# Fitting a nanobody to a PIN domain nuclease

A surface that mixes acidic side chains with hydrophobic patches sets a binder an awkward problem: it must cover the greasy parts without stripping water from charges it cannot pair. Our site, built mostly from helices and loops, is such a surface. The target is a PIN domain nuclease from Verrucomicrobiota, possibly one domain of a longer protein, and the binder is a nanobody.

Target sequence: MNLLLDSNTVVWFLEGAPALSDKAANLIESLESRSMVSSVTPWELAVKTGLGKIRLPYRLDEEFDSALESMGFELIPLSRSALERTARLPGHHRDPFDRLLVAEAIEHGATLISPNEVFDHYGVKRVW

Starting nanobody: QVQLVESGGGLVQAGGSLRLSCAASGSLSRIRYMGWYRQAPGKERELVAAISLRKEKTYYADSVKGRFTISRDNAKNTVYLQMNSLKPEDTAVYYCAATRYLFSEGYWGQGTQVTVSS

A model of the two together, with the target as the first chain:
């Protein structure tokens, strides 16, 4: 099963945060799951950190990549086809990170792991 | 309950090596990672290395990558931290940890002192 994790899901899974749903945690931990993380996720986390909205116990450079590797998560490259698809998405909301995640989920046939119900408007599968 | 017993700390000159051991006992069914934190005086505790027990994949902090190697003896539920090219900045109390998530709370050893003299 192909999973694409939003940025909050990645952080909450790394830390075992209470906000992480049991359903999401179990699906991510399944040995049959392929968990993917967008290459823009570390950028989104850097923006939130710079705004004082989050504090992370790891650097967003090689330490983040090492954390993903230890969990068997795949950092997926940003493709030009995903960027093009983002431009054509309906205007259900304006968050550029979320719009890219939708495009990447469609491109990879992935289920989004996110509590954000706005994703349901795009016809992508979401689990939480 | 999980009990963790560390060994292998000590005093070493800069450029030297040490090997830490951590033996785990008790119920490990909910544990996914074993690893090492360190805490120097006046600093926050930091995760320096961890190994996934199910996947045997590793995490390293940038400050130790290339110098430290974490490994595991599955038969003995023991993890090792090989510390090479030690620097005075590596001086700290090193704590073994067993956790469900990489950066979560979990079970801790009592710590072992590592001192690197210049």
């Amino acid at each position: 099963m192909n999973l694409l994790l939003d940025s909050n899901t990645v952080v909450w899974f790394l830390e075992g945060a209470p906000a992480l749903s049991d359903k999401a945690a179990n699906l991510i931990e399944s040995l049959e799951s392929r968990s993917m993380v967008s290459s823009v996720t570390p950028w989104e986390l850097a923006v939130k950190t710079g705004l004082g909205k989050i504090r992370l116990p790891y650097r967003l450079d090689e330490e983040f990549d090492s954390a993903l590797e230890s969990m068997g998560f795949e950092l997926i490259p940003l493709s030009r086809s995903a960027l093009e698809r983002t431009a054509r998405l309906p205007g259900h909301h304006r968050d550029p990170f979320d719009r890219l995640l939708v495009a990447e989920a469609i491109e990879h046939g992935a289920t989004l792991i996110s509590p954000n119900e706005v994703f349901d408007h795009y016809g992508v599968k979401r689990v939480w | 309950q999980v009990q963790l017993v560390e060994s292998g700390g000590g005093l070493v000159q800069a450029g030297g090596s040490l090997r830490l051991s951590c033996a785990a006992s008790g119920s490990l069914s909910r544990i996914r990672y074993m690893g090492w934190y360190r805490q120097a005086p006046g600093k926050e505790r930091e995760l320096v290395a961890a190994i996934s027990l199910r996947k045997e994949k590793t995490y390293y902090a940038d400050s130790v990558k290339g110098r430290f190697t974490i490994s595991r003896d599955n038969a003995k539920n023991t993890v090792y931290l090989q510390m090479n090219s030690l620097k005075p900045e590596d001086t700290a109390v090193y704590y073994c940890a067993a956790t469900r998530y990489l950066f979560s709370e979990g079970y801790w050893g009592q710590g072992t002192q590592v001192t690197v003299s210049s």

Every structure and binding outcome here is a computational prediction, and none has been measured at the bench. Numbering runs sequentially along each chain, without an antibody numbering scheme. Each mutant is built on the best design so far and compared with it.

## Leu102Trp

The binder's Leu102, in CDR3, packs against target Leu14 and Ala67 and makes a main-chain hydrogen bond with Leu14. Here's the takeaway for Leu102Trp: predicted binding deteriorates sharply. The mutant has no reliable docking, perhaps because an indole is too large for the space that leucine fills.

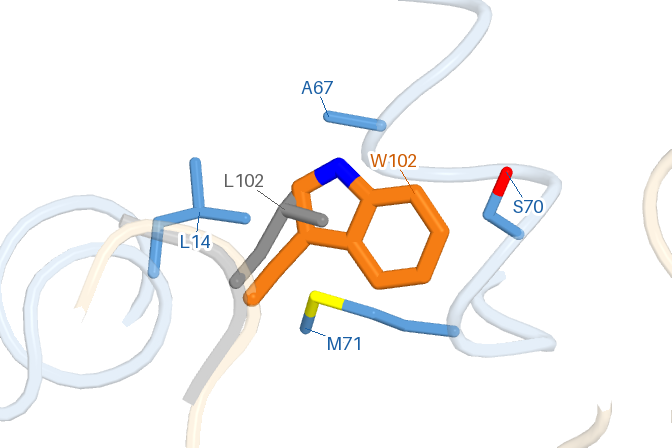
Leu102Trp beside target Leu14, Ala67, Ser70 and Met71, with the old side chain gray, the new one orange and target residues blue. Dashes in these pictures mark polar contacts in a single prediction; the discussion ignores those that don't recur across predictions.

## Tyr59Pro

Tyr59, in the binder's CDR2, lies against the target helix bearing Glu63, Ser66 and Ala67. With Tyr59Pro, the modelled complex seems far more loosely bound. No convincing pose emerges. Proline removes both the aromatic face and a backbone NH, and either loss could matter.

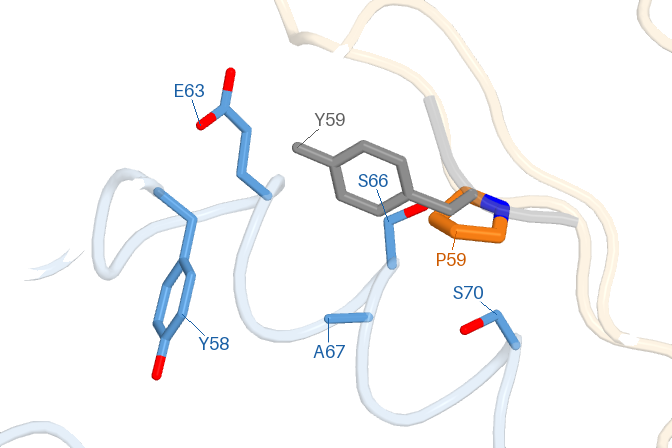
Tyr59Pro laid onto the earlier design's pose, with target Tyr58, Glu63, Ser66, Ala67 and Ser70.

## Thr58Ala

The neighboring binder residue, Thr58, only grazes target Ser66 and Ser70. If I had to sum up the prediction for Thr58Ala in a word, it'd be better. Alanine grazes the same serines, while binder Tyr33 loses its packing on Ser70. The contacts don't explain the gain, but Ala58 is carried forward.

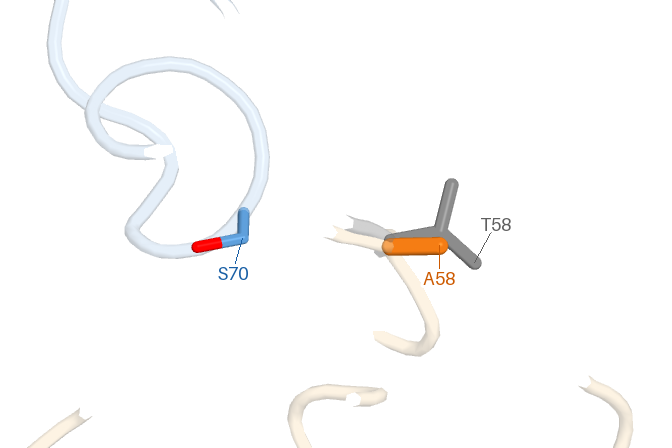
Thr58Ala beside target Ser70.

## Lys57Leu

The binder's Lys57, also in CDR2, rests on target Glu69 and Ser70. With Lys57Leu, the binder may well hold the target much as before, by the prediction. Leucine packs on the same residues, suggesting that lysine contributes through its hydrocarbon stem more than its charge. Lys57 stays.

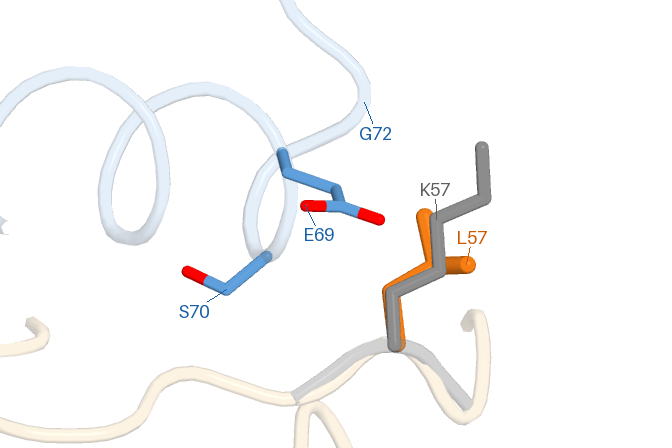
Lys57Leu with target Glu69, Ser70 and Gly72.

## Ser52Leu and Arg100Glu

In the binder, CDR2's Ser52 brushes target Ser70, and CDR3's Arg100 forms a salt bridge with target Glu29. Ser52Leu with Arg100Glu is worth a look, because it severely impairs predicted binding. The complex cannot be placed with confidence. A carboxylate facing Glu29 should be repelled, but leucine may also crowd position 52, and I can't separate the effects.

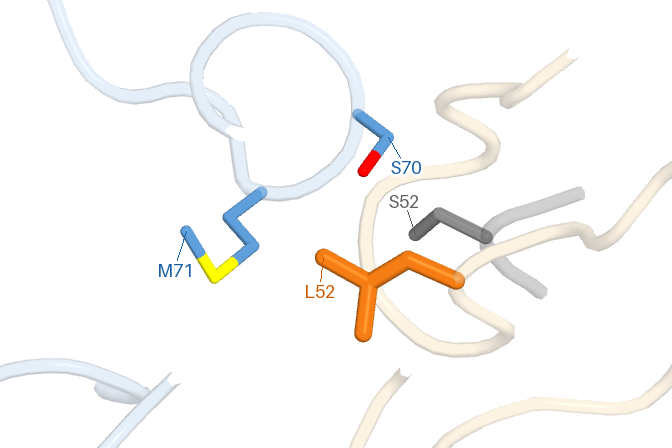
Ser52Leu near target Ser70 and Met71.

## Lys57Tyr and Tyr101Ile

Binder Lys57 leans on target Glu69 and Ser70, while CDR3's Tyr101 covers target Phe13, Gly16 and Leu20. Our model estimates that Lys57Tyr with Tyr101Ile greatly diminishes binding. It finds no dependable pose. Branched isoleucine may be a poor replacement for a flat ring, though the bulkier residue at 57 could also be responsible.

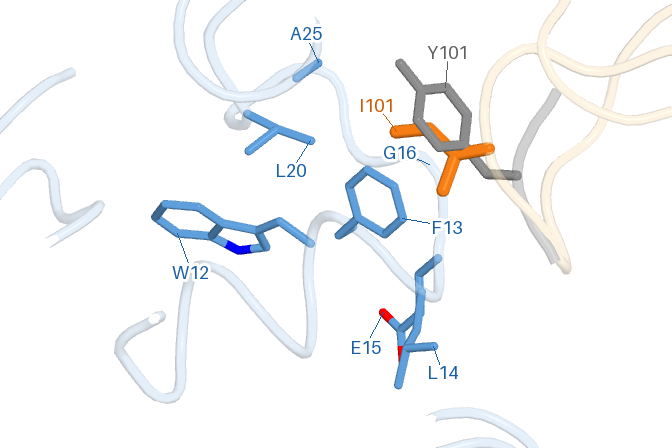
Tyr101Ile among target Trp12, Phe13, Leu14, Glu15, Gly16, Leu20 and Ala25.

## Tyr101Phe

This substitution removes just the hydroxyl from the binder ring that sits on target Phe13, Gly16 and Leu20. The takeaway for Tyr101Phe is that predicted binding holds steady. Phenylalanine keeps those contacts and reaches target Ala25; binder Lys55 also picks up target Gly72, and Arg100 hydrogen-bonds to target Asn26. The hydroxyl looks dispensable, but without a clear gain Tyr101 remains.

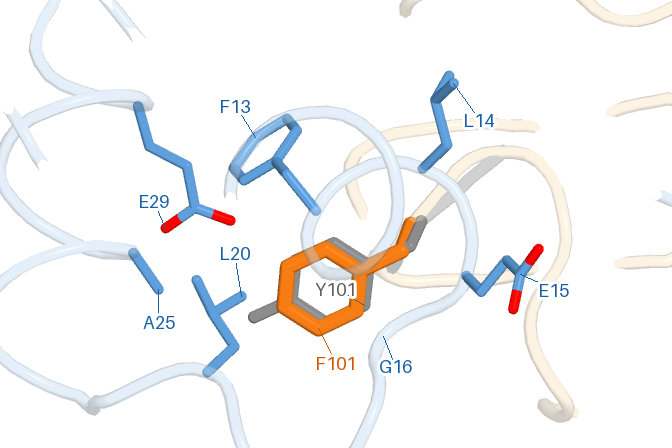
Tyr101Phe with target Phe13, Leu14, Glu15, Gly16, Leu20, Ala25 and Glu29.

## Arg100Asn

Here the binder's Arg100, which pairs with target Glu29, is changed alone. With Arg100Asn, the predicted complex seems much more loosely held. Asparagine makes no lasting contact, and binder Tyr101 slips off target Leu20. Binder Arg32 now packs against Glu29, without making up the loss. Arginine's reach and charge probably help seat this part of CDR3.

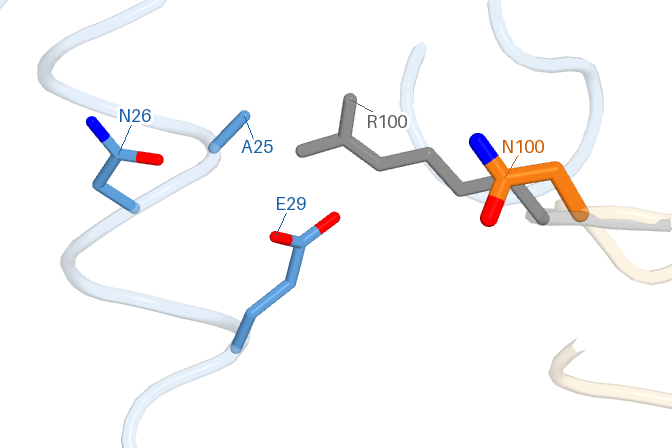
Arg100Asn near target Ala25, Asn26 and Glu29.

## Leu102Tyr

We return to binder Leu102, tucked against target Leu14 and Ala67 and bonded to the Leu14 backbone. In a couple of words, the prediction for Leu102Tyr is much worse. Its placement on the target is uncertain. As with tryptophan, I suspect that a long, rigid aromatic doesn't fit here.

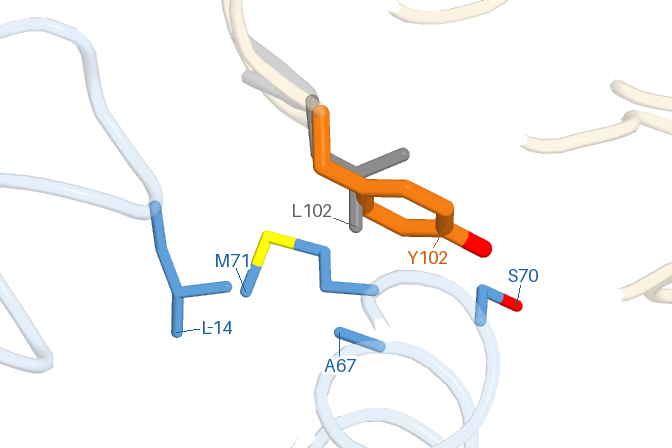
Leu102Tyr with target Leu14, Ala67, Ser70 and Met71.

## Tyr59Arg and Leu102Phe

Both binder residues touch target Ala67, with Tyr59 also covering Glu63 and Ser66, and Leu102 engaging Leu14. With Tyr59Arg and Leu102Phe, the binder may well bind far less avidly, according to the model. No trustworthy pose remains. The result fits the trouble with other aromatics at 102, but the ring at 59 is gone too, so neither substitution can be singled out.

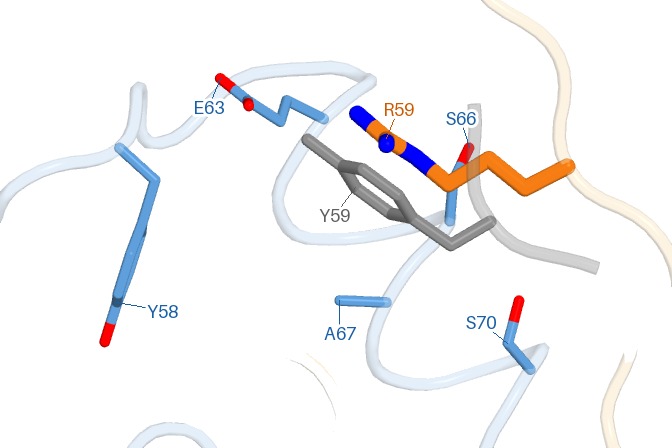
Tyr59Arg with target Tyr58, Glu63, Ser66, Ala67 and Ser70.

## Ser52Lys

Binder Ser52 has only a glancing contact with target Ser70. Ser52Lys deserves a look, because it badly impairs predicted binding. Lysine does hydrogen-bond to the backbone of target Met71, but binder Lys57 comes off target Glu69. Accommodating the long, charged side chain may cost more than the new bond returns.

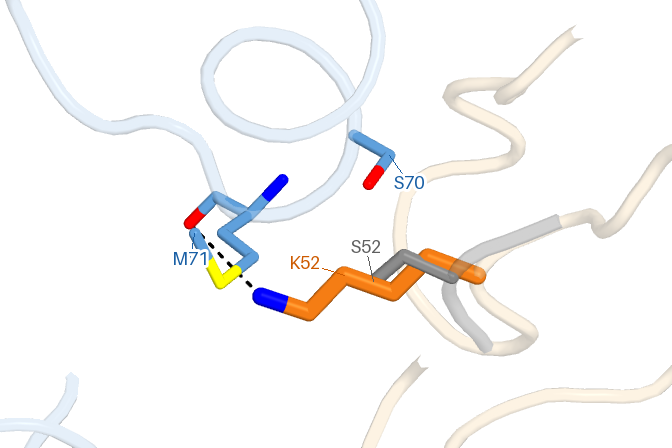
Ser52Lys beside target Ser70 and Met71.

## Lys55Arg

In the best design so far, CDR2's Lys55 packs on target Met71. Our model estimates that Lys55Arg boosts binding. Arginine packs on target Leu31, Met71 and Gly72 and hydrogen-bonds to the Met71 backbone, while binder Arg100 gains a bond to target Asn26. The broad guanidinium probably suits a spot that offers both packing surface and exposed carbonyls. Arg55 joins Ala58 in the design.

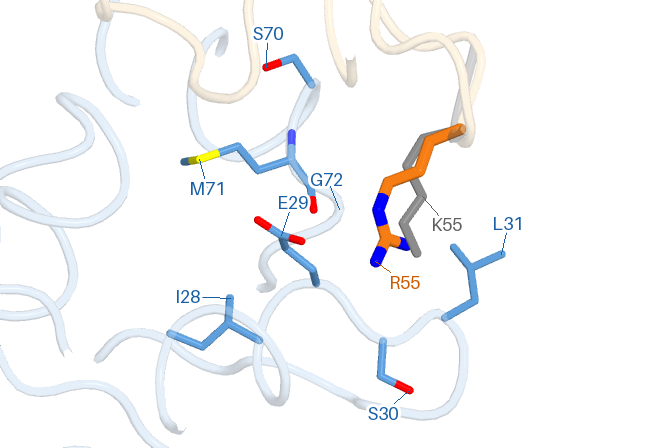
Lys55Arg among target Ile28, Glu29, Ser30, Leu31, Ser70, Met71 and Gly72.

## Tyr33Ile and Ser52Asn

The binder's Tyr33, in CDR1, now only skims target Ser70 and Met71, and Ser52 skims Ser70. Here's the takeaway for Tyr33Ile with Ser52Asn: predicted binding improves. Both new residues pack on Met71, and Asn52 hydrogen-bonds to the Ser70 backbone. Binder Arg55 trades its contact with target Gly72 for a bond to the target's Ser30 backbone, while binder Arg54 lets go of target Glu29 and Leu31.

A closer fit around the methionine plausibly explains the gain, with a compact, neutral amide fitting where lysine struggled. The substitutions share the credit, and both are kept.

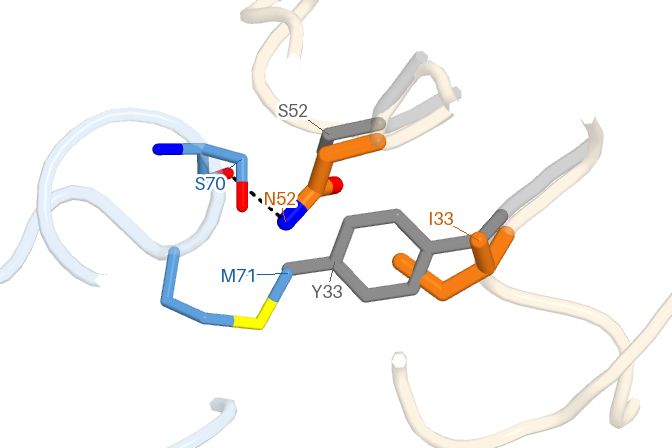
Ser52Asn and Tyr33Ile with target Ser70 and Met71.

## Tyr101Gly and Ser104Gly

In the binder's CDR3, Tyr101 covers target Phe13, Gly16 and Leu20, while Ser104 lightly touches target Leu14 and Glu15. With Tyr101Gly and Ser104Gly, the modelled complex seems more loosely bound. Both glycines make only faint contact. Binder Arg32 moves onto target Phe13 and Glu29, and Arg54 bonds to the Glu29 backbone, but binder Lys57 and Tyr60 lose their holds on target Glu69 and Ser66. Either the missing ring or a floppier loop could be the cause.

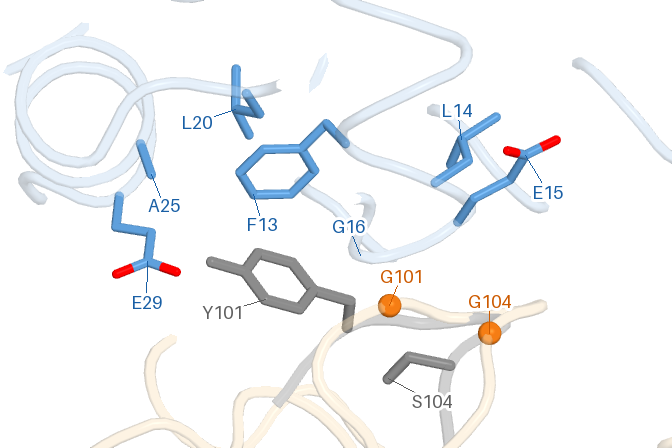
Tyr101Gly and Ser104Gly with target Phe13, Leu14, Glu15, Gly16, Leu20, Ala25 and Glu29.

## Tyr101Asp

This mutant swaps the binder's ring on target Phe13, Gly16 and Leu20 for a carboxylate. If I had to sum up Tyr101Asp, I'd say much worse in predicted binding. The model settles on no clear pose. Putting a negative charge on a hydrophobic patch near target Glu15 and Glu29 is probably costlier than leaving the site vacant, as the glycine mutant does.

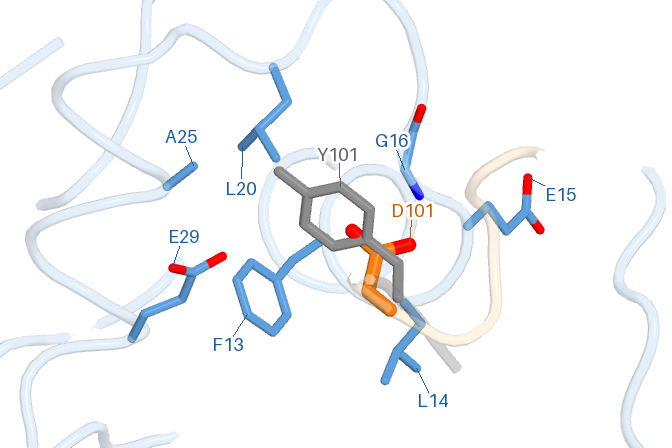
Tyr101Asp laid onto the earlier design's pose, with target Phe13, Leu14, Glu15, Gly16, Leu20, Ala25 and Glu29.

## Tyr59Asn

Binder Tyr59 spans target Glu63, Ser66 and Ala67. With Tyr59Asn, the binder is expected to grip the target far less avidly. Asparagine hydrogen-bonds to Ser66, but the ring's packing disappears. So do the binder's Tyr60 backbone bond to Ser66 and the packing of its Asn52 and Lys57 on target Met71 and Glu69. Taken with the proline result, this suggests that the ring steadies CDR2 along the helix.

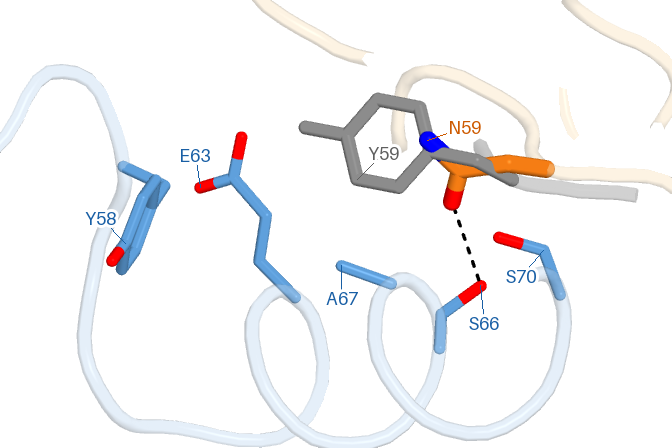
Tyr59Asn with target Tyr58, Glu63, Ser66, Ala67 and Ser70.

## Phe103Val

The binder's Phe103, in CDR3, makes a main-chain hydrogen bond with target Leu14 and packs on target Leu14, Glu15, Pro57 and Tyr58. Phe103Val merits a look, because it impairs predicted binding. Valine keeps the bond and the packing on Glu15 and Pro57, but no longer packs on Leu14 or Tyr58. Binder Leu102 and Arg54 pick up target Leu14 and Leu31, respectively, while Asn52 loses target Met71. Valine is probably too short to span this site.

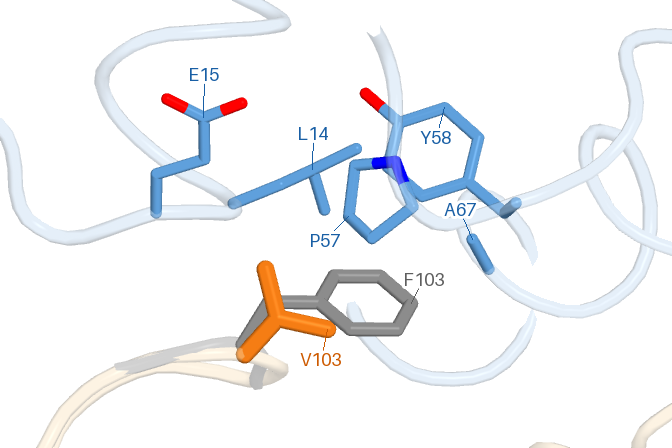
Phe103Val with target Leu14, Glu15, Pro57, Tyr58 and Ala67.

## What this target wants from a binder

The best design overall carries Tyr33Ile, Ser52Asn, Lys55Arg and Thr58Ala. It is predicted to bind far better than the starting nanobody, with a confidently modelled interface.

Final nanobody: QVQLVESGGGLVQAGGSLRLSCAASGSLSRIRIMGWYRQAPGKERELVAAINLRREKAYYADSVKGRFTISRDNAKNTVYLQMNSLKPEDTAVYYCAATRYLFSEGYWGQGTQVTVSS

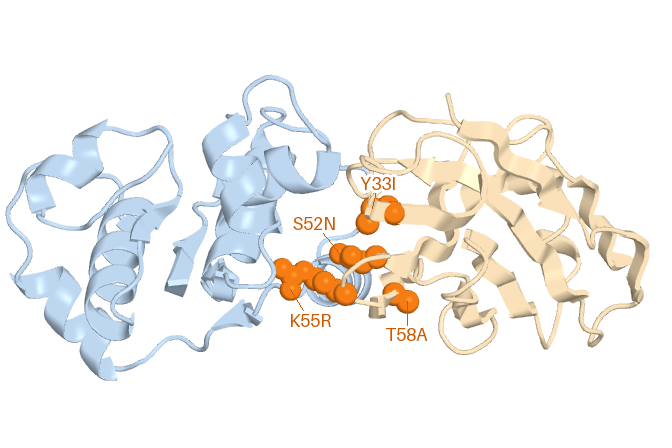
The whole final complex, with the target pale blue, the binder pale orange and side chains that differ from the start as orange spheres.

The predictions favor a hydrophobic CDR3 of a particular shape: tyrosine or phenylalanine at 101 over target Phe13 and Leu20, leucine at 102 against target Ala67 and Met71, and phenylalanine at 103 reaching target Pro57 and Tyr58. The backbones of 102 and 103 both bond to target Leu14. Beside them, arginine at 100 pairs with target Glu29, as binder Arg32 also does in the final model.

Along the target's acidic helix, the predictions favor tyrosine at 59 and alanine over threonine at 58, while 57 accepts lysine or leucine. Around target Met71, they favor isoleucine at 33 together with asparagine at 52, and arginine at 55, with the polar groups bonding to exposed target backbone.

They argue against bulky aromatics at 102, an acid at 101, lysine at 52, and shorter side chains at 59, 100 or 103. At both 52 and 59, a mutant gains a hydrogen bond and is still predicted to bind far worse, so judge each new bond by the packing it displaces.